# A nanobody against Rhodocytophaga arsenate reductase

This site on arsenate reductase from Rhodocytophaga poses a problem of mixed chemistry. Its helices place small and hydrophobic residues beside charged ones, so a binder has to cover nonpolar surface without leaving polar groups cut off from water and unpaired. The binder here is a nanobody (VHH). All structures and binding effects are predictions drawn from computer-generated interfaces, not measurements.

Target sequence: MDFNKDTVLIIYKGNSRSDKEGYGYASALKPHVHDIDVTKEPLTSTQIKEIADKLGVDVEALVDKESDIYKEEYTGMSFDASNWLNILSQKPGLLRTPIIFDGENGHIFESGRDVIKYGTTQKGM

Starting nanobody: QVQLQESGGGLVQPGGSLRLSCAASGSTISNYAVGWYRQVPGKERELVATINTEGGTWFADSARGRFTISRGNAKNTVYLQMNNLKPEDTAVYYCWSIRANYFTDVTWGQGTQVTVSS

Predicted complex (target, then binder):
């Protein structure tokens, strides 16, 4: 994945109204957008690992524990990072989105509408 | 610090058109990404359209094909042209701006009412 400072990278679910709003805000902020709709182009385990590393979080932090898939299939289960990478690569609906990178700086948003506050959120992190 | 004032709202019949203006003062609006969101009381606000500093645009699905967004830099203003208006477009419309490439200093206007009713 390309993490250069002239391009915003957005990882999102194209079937999510919230994520699409986040895309709208992100695309306003930079002239160049690299987008990945994970519902059409699932991330590989290598890409998911790279995202976790760039965010400075464990792979499990990328799991959307509020998703229907998690609640129905994974509640109460414990996996190591390798297993989570494999699960996330096969089930993109489990990925927390949207994820936005401005160069090396990345953030996981709870809602697409929060993307407009990205610079303020980074300073507060 | 940029200040924003919306204008151009009003009452219009279905199928009609309105042009909203987001006039900036205190700074040059061409240095800012600008967008519009709308709010119906009791509902969550909806991002409608954006324009970046290079003229690239984005539209919500509800607006695509009916609305356009443009810059009038000589008047330090951003416009939202709304065509083929529908009753569901009724809302208070707010413009906002943020300094591009810095992700800081979001400014909102005070809103202009759009009412689409027969």

Numbering runs sequentially along each chain and follows no antibody scheme. Each variant is made from, and compared with, the incumbent, meaning the best design so far.

## The CDR loops and the target helices

Q: In the binder's CDR3, F103 rests against target D102, Y118 and G119, while Y102 grazes target G119 and T104 grazes target K123. What do Y102W, F103V and T104M do together?

A: The modelled interface holds roughly level, and the starting design remains the incumbent. W102 lies against target L29, I100, F109 and Y118, V103 has no stable partner, and M104 skims target G119. One aromatic contact may simply be traded for another.

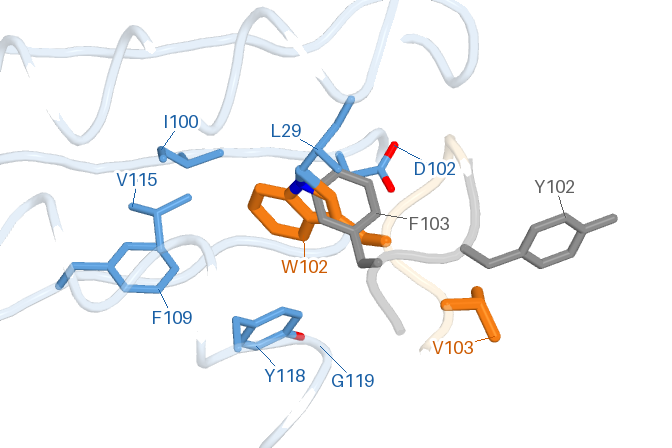
Y102W and F103V near target L29, F109 and Y118, with old side chains gray, new ones orange and target residues blue. Dashes in these pictures mark polar contacts in a single prediction; the description keeps to bonds found in a majority of the models.

Q: Binder T50 contacts target A28, W58 covers target Y23 and G24, N101 brushes target L29 and K30, and F103 meets target D102, Y118 and G119. How does a variant with T50D, W58Y, N101D and F103M fare?

A: The modelled interface deteriorates sharply, and the binder cannot be placed reliably. Two new carboxylates near nonpolar residues could be costly, as could the loss of aromatic surface, but no mutation is isolated.

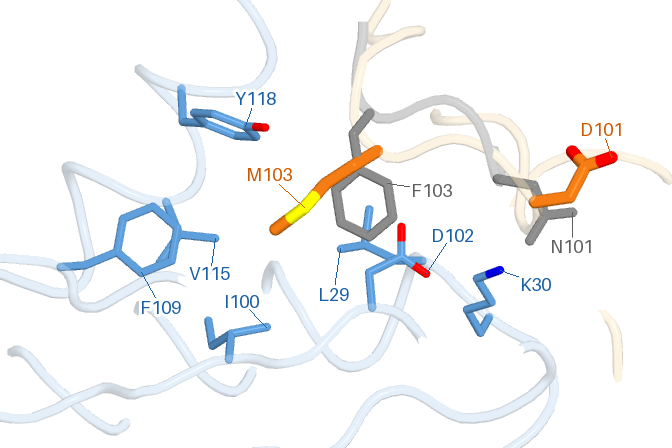
F103M and N101D, with target L29, K30, D102 and Y118.

Q: Binder A33, I98 and V106 touch target A28, L29 and I116 respectively, and Y102 just reaches target G119. What follows from A33S, I98P, Y102H and V106M?

A: A large deterioration follows, leaving no dependable model of the complex. Proline removes a backbone hydrogen-bond donor and might distort CDR3, although any of the mutations could contribute.

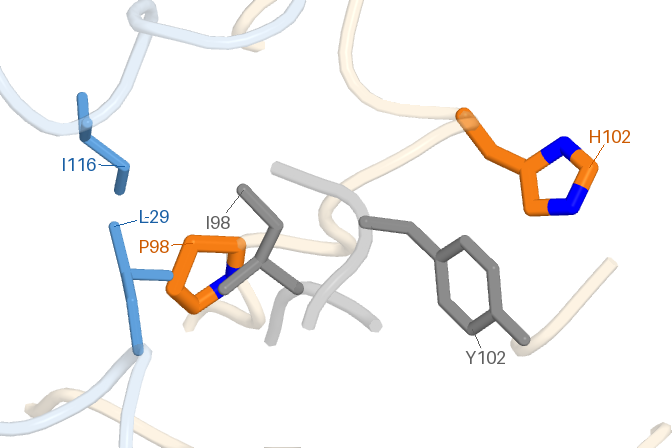
Y102H and I98P laid onto the earlier design's pose, beside target L29 and I116.

Q: N52, in the binder's CDR2, sits against target A28. What is the effect of N52V alone?

A: The modelled interface deteriorates severely, and the binding arrangement becomes uncertain. Valine branches close to the backbone and lacks asparagine's hydrogen-bonding amide, so this position may need the polar group, the shape or both.

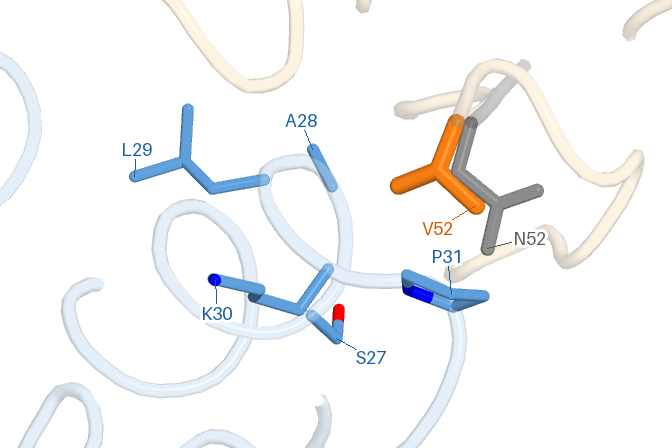
N52V laid onto the earlier design's pose, beside target S27, A28 and P31.

Q: V106, in the binder's CDR3, leans on target I116. What happens with V106F?

A: The modelled interface improves, and this variant becomes the incumbent. F106 keeps the contact with target I116, which binder I98 now reaches too. The larger ring probably fills the space around this hydrophobic helix residue more completely.

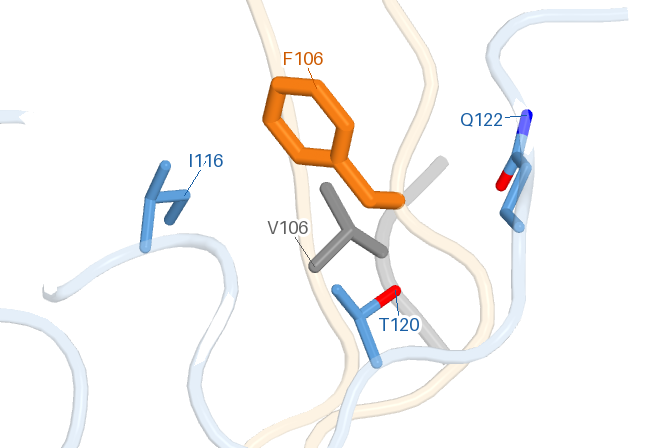
V106F, with target I116, T120 and Q122.

Q: Binder A33 touches target A28 and F106 touches target I116, while T107 has no regular partner. How do A33G, F106S and T107F compare with the incumbent?

A: They make the modelled interface deteriorate. The binder shifts, G33 only grazes target A28, and neither S106 nor F107 holds a contact. Binder W58 gains target K20, but I98 leaves target I116 and N52 loses a hydrogen bond to the target S27 backbone. Removing the ring at 106 is a plausible cause, though it is not tested alone.

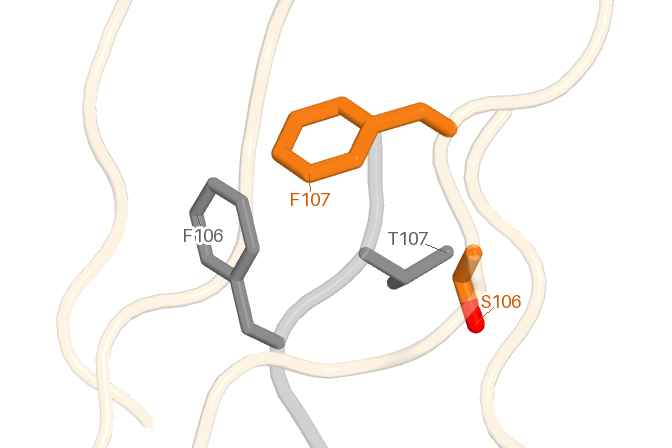
F106S and T107F, with the old binder laid onto the new pose and no target residue close enough to draw.

## CDR2 and the loop around target P31

Q: Binder E54 lies against target P31, whereas I51 and T53 in CDR2 and D105 in CDR3 make no lasting contact. What comes of I51F, T53V, E54N and D105S?

A: The modelled interface improves, and all four mutations join F106 in the new incumbent. V53 settles against target P31, N54 hydrogen-bonds to that proline's backbone, and S105 meets target G119, while F51 stays out of contact. Binder Y37 gains target I116, although T50 and N52 lose their packing against target A28 and I98 loses target I116.

Proline offers a nonpolar ring and a backbone carbonyl, which valine and asparagine seem well suited to meet. Removing two negative charges may also help, so the credit belongs to the set.

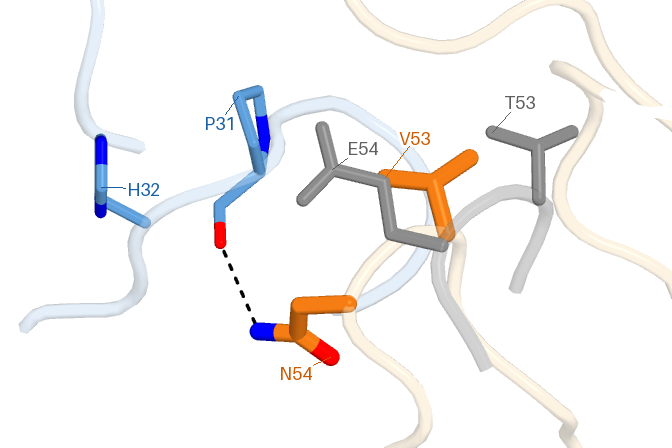
E54N and T53V, with target P31 and H32.

## Around target A28, I116 and G119

Q: In the binder's CDR3, I98 now contacts target A28, and F106 spans target Y25, L29 and I116. A100 brushes target A28 and L29, and F103 brushes target K30, D102 and G119. What do I98R, A100L, F103L and F106Q do?

A: The modelled interface deteriorates greatly, with no trustworthy placement of the binder. A charged arginine and a polar glutamine probably suit this hydrophobic patch poorly, but the two leucines cannot be cleared of blame.

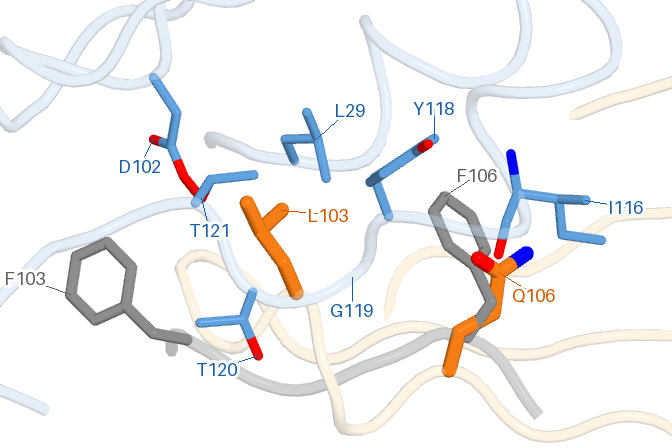
F103L and F106Q laid onto the earlier design's pose, near target L29, D102 and I116.

Q: Binder I98 rests on target A28. What happens when I98V shortens it by one carbon?

A: The modelled interface deteriorates. V98 still contacts target A28, and framework E46 comes close to the like-charged target E21. That repulsion may contribute, but the contacts at position 98 do not explain the result.

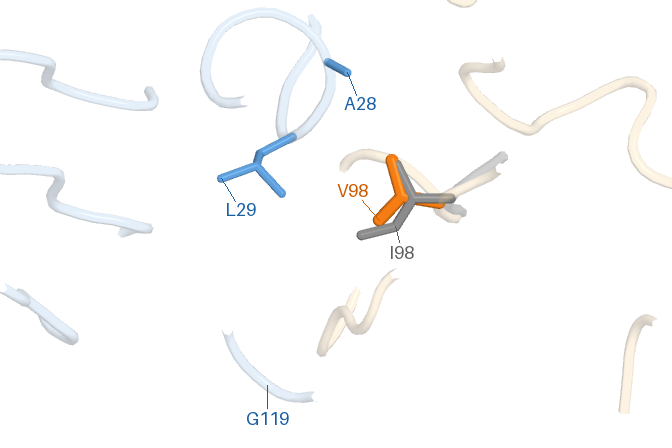
I98V, with target A28, L29 and G119.

Q: Binder A33 and I98 both touch target A28, and T104 skims target G119 and T120. What results from A33G, I98V and T104N together?

A: The modelled interface is essentially unchanged in quality, so the incumbent stays. G33 grazes target A28, V98 reaches target A28 and L29, and N104 meets target G119. Framework R45 gains a salt bridge to target D114 and a hydrogen bond to the target R113 backbone. Between them, A33G and T104N appear to offset the cost of I98V.

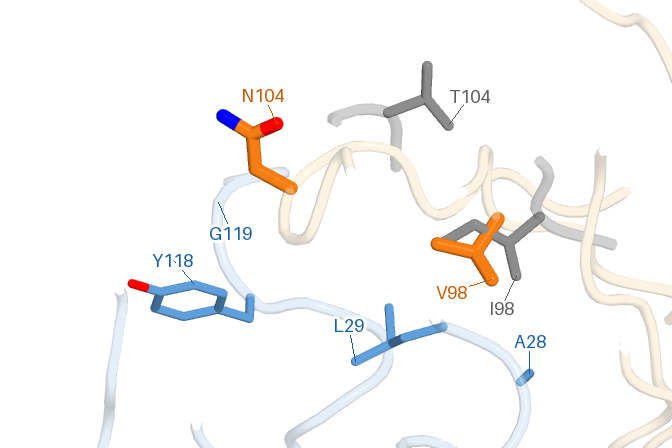
I98V and T104N, with target A28, L29, Y118 and G119.

Q: Binder F103 makes only glancing contact with target K30, D102 and G119. How does F103Q fare on its own?

A: The modelled interface deteriorates by a wide margin. Q103 finds no consistent partner, but losing such faint contacts hardly explains so large an effect. An altered CDR3 conformation is one possibility.

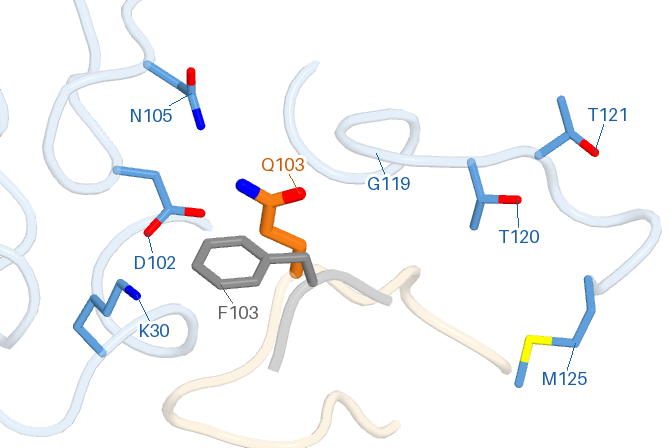
F103Q, with target K30, D102, N105 and G119.

Q: In the incumbent's CDR2, T50 hydrogen-bonds to the backbone of target G24. What does T50N change?

A: The result is a deterioration of the modelled interface. N50 keeps the bond, and binder N52 and V53 gain contacts with target A28. However, N54 loses its bond to target P31, and W58 loses packing against target K20 and E21. The longer side chain may reach the same backbone only by displacing the rest of CDR2.

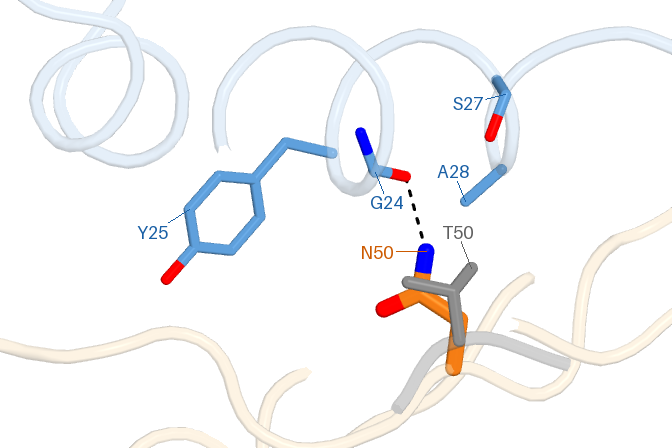
T50N, with target G24, Y25, S27 and A28.

Q: Binder A33 touches target A28, T50 bonds to target G24, S105 meets target G119, and F106 covers target Y25, L29 and I116. What follows from A33Y, T50N, S105A and F106Y?

A: The modelled interface deteriorates steeply, and no convincing arrangement emerges. T50N is already unfavorable alone. In addition, Y33 may crowd the target helix, and Y106 may push a hydroxyl into nonpolar surroundings.

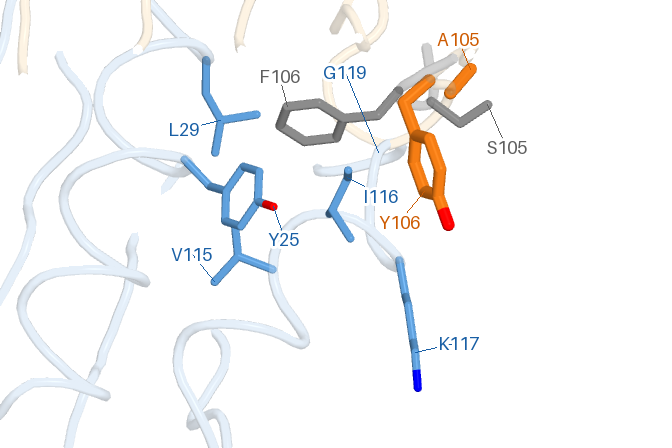
F106Y and S105A laid onto the earlier design's pose, near target Y25, L29, I116 and G119.

Q: Binder A33 sits against target A28, F103 brushes target K30, D102 and G119, and T104 brushes target G119 and T120. What do A33G, F103Q and T104N do together?

A: The modelled interface improves, and the incumbent takes on all three mutations. G33 only grazes target A28, Q103 just reaches target N105, and N104 has no stable contact. The gains lie elsewhere: binder R45 forms a salt bridge with target D114, and I98 meets target L29.

Because F103Q alone is strongly unfavorable, its effect evidently depends on its companions. A33G and T104N may let the binder seat differently, as they seem to alongside I98V, but their separate roles are unknown.

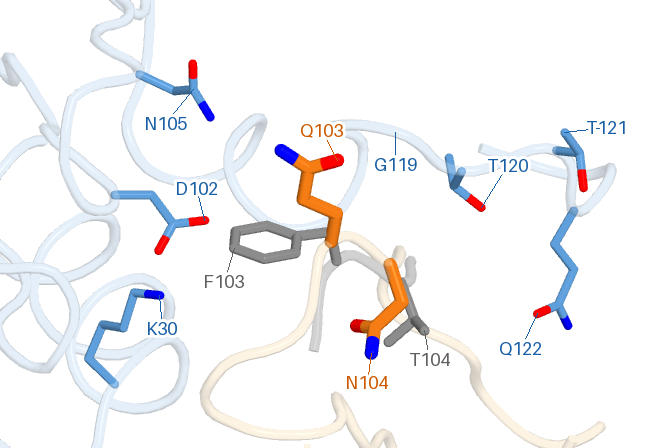
F103Q and T104N, with target K30, D102, N105 and G119.

Q: Binder V53 contacts target P31, S105 bonds to the target G119 backbone and touches target T120, and F106 spans target Y25, L29 and I116. How does a variant with V53D, S105G and F106L fare?

A: The modelled interface suffers a large deterioration. D53 has no lasting contact, G105 skims target G119, and L106 touches target I116 and T120 but no longer Y25 or L29. The salt bridge from binder R45 to target D114 also disappears. Weakening several attachment points at once is the likely cause.

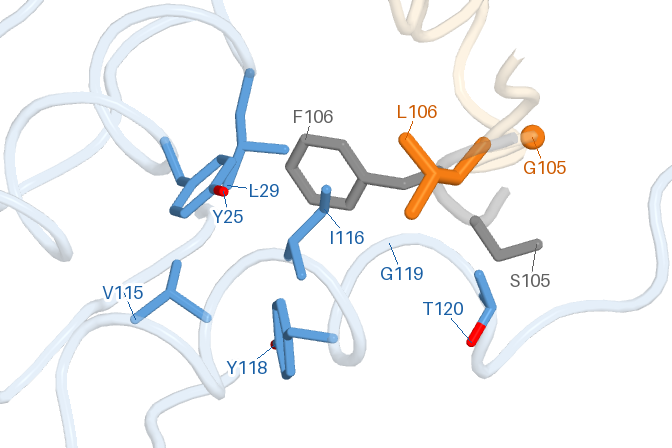
F106L and S105G, with target Y25, L29, I116, G119 and T120.

Q: Binder G33 grazes target A28, N54 bonds to the target P31 backbone, A100 brushes target A28 and L29, and F106 covers target Y25, L29 and I116. What comes of G33Y, N54G, A100T and F106L?

A: The modelled interface deteriorates drastically, leaving the binder's position unresolved. Crowding at 33, a lost hydrogen bond at 54 and a smaller side chain at 106 are all possible reasons.

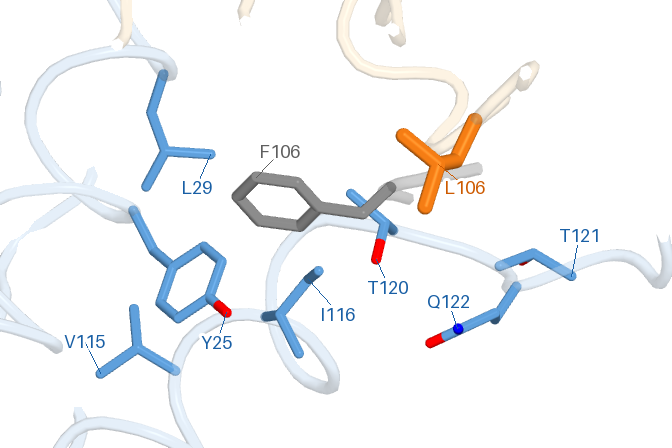
F106L, with target Y25, L29, I116 and T120.

## The whole interface

The best design carries A33G, I51F, T53V, E54N, F103Q, T104N, D105S and V106F. Its modelled interface is greatly improved over the start and is predicted with confidence.

Final nanobody: QVQLQESGGGLVQPGGSLRLSCAASGSTISNYGVGWYRQVPGKERELVATFNVNGGTWFADSARGRFTISRGNAKNTVYLQMNNLKPEDTAVYYCWSIRANYQNSFTWGQGTQVTVSS

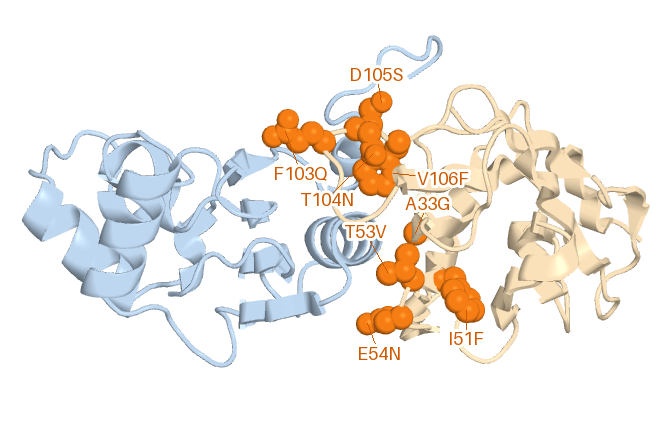
The final complex, with the target pale blue, the binder pale orange and side chains that differ from the start as orange spheres.

## What this target wants from a binder

The predictions favor hydrophobic cover for target Y25, A28, L29 and I116, supplied by binder W96, I98 and F106 with framework Y37, L47 and W108. Phenylalanine at 106 is the only gain traced to a single mutation.

Around that patch, they favor side chains that hydrogen-bond to the target backbone: binder T50 to G24, N52 to S27, N54 to P31, W58 to K20 and S105 to G119. Binder V53 adds nonpolar contact with target P31, and N101 bonds to target D6 and K30. Framework E44, R45, E46 and D61 pair with the opposite charges of target R113, D114, R17 and K20 respectively, although no variant tests them directly.

The predictions disfavor N52V and T50N, as well as I98V or F103Q without the accompanying A33G and T104N. With less certainty, since these mutations come in groups, they favor keeping binder position 33 small, retaining F106 and keeping new charges away from the hydrophobic patch.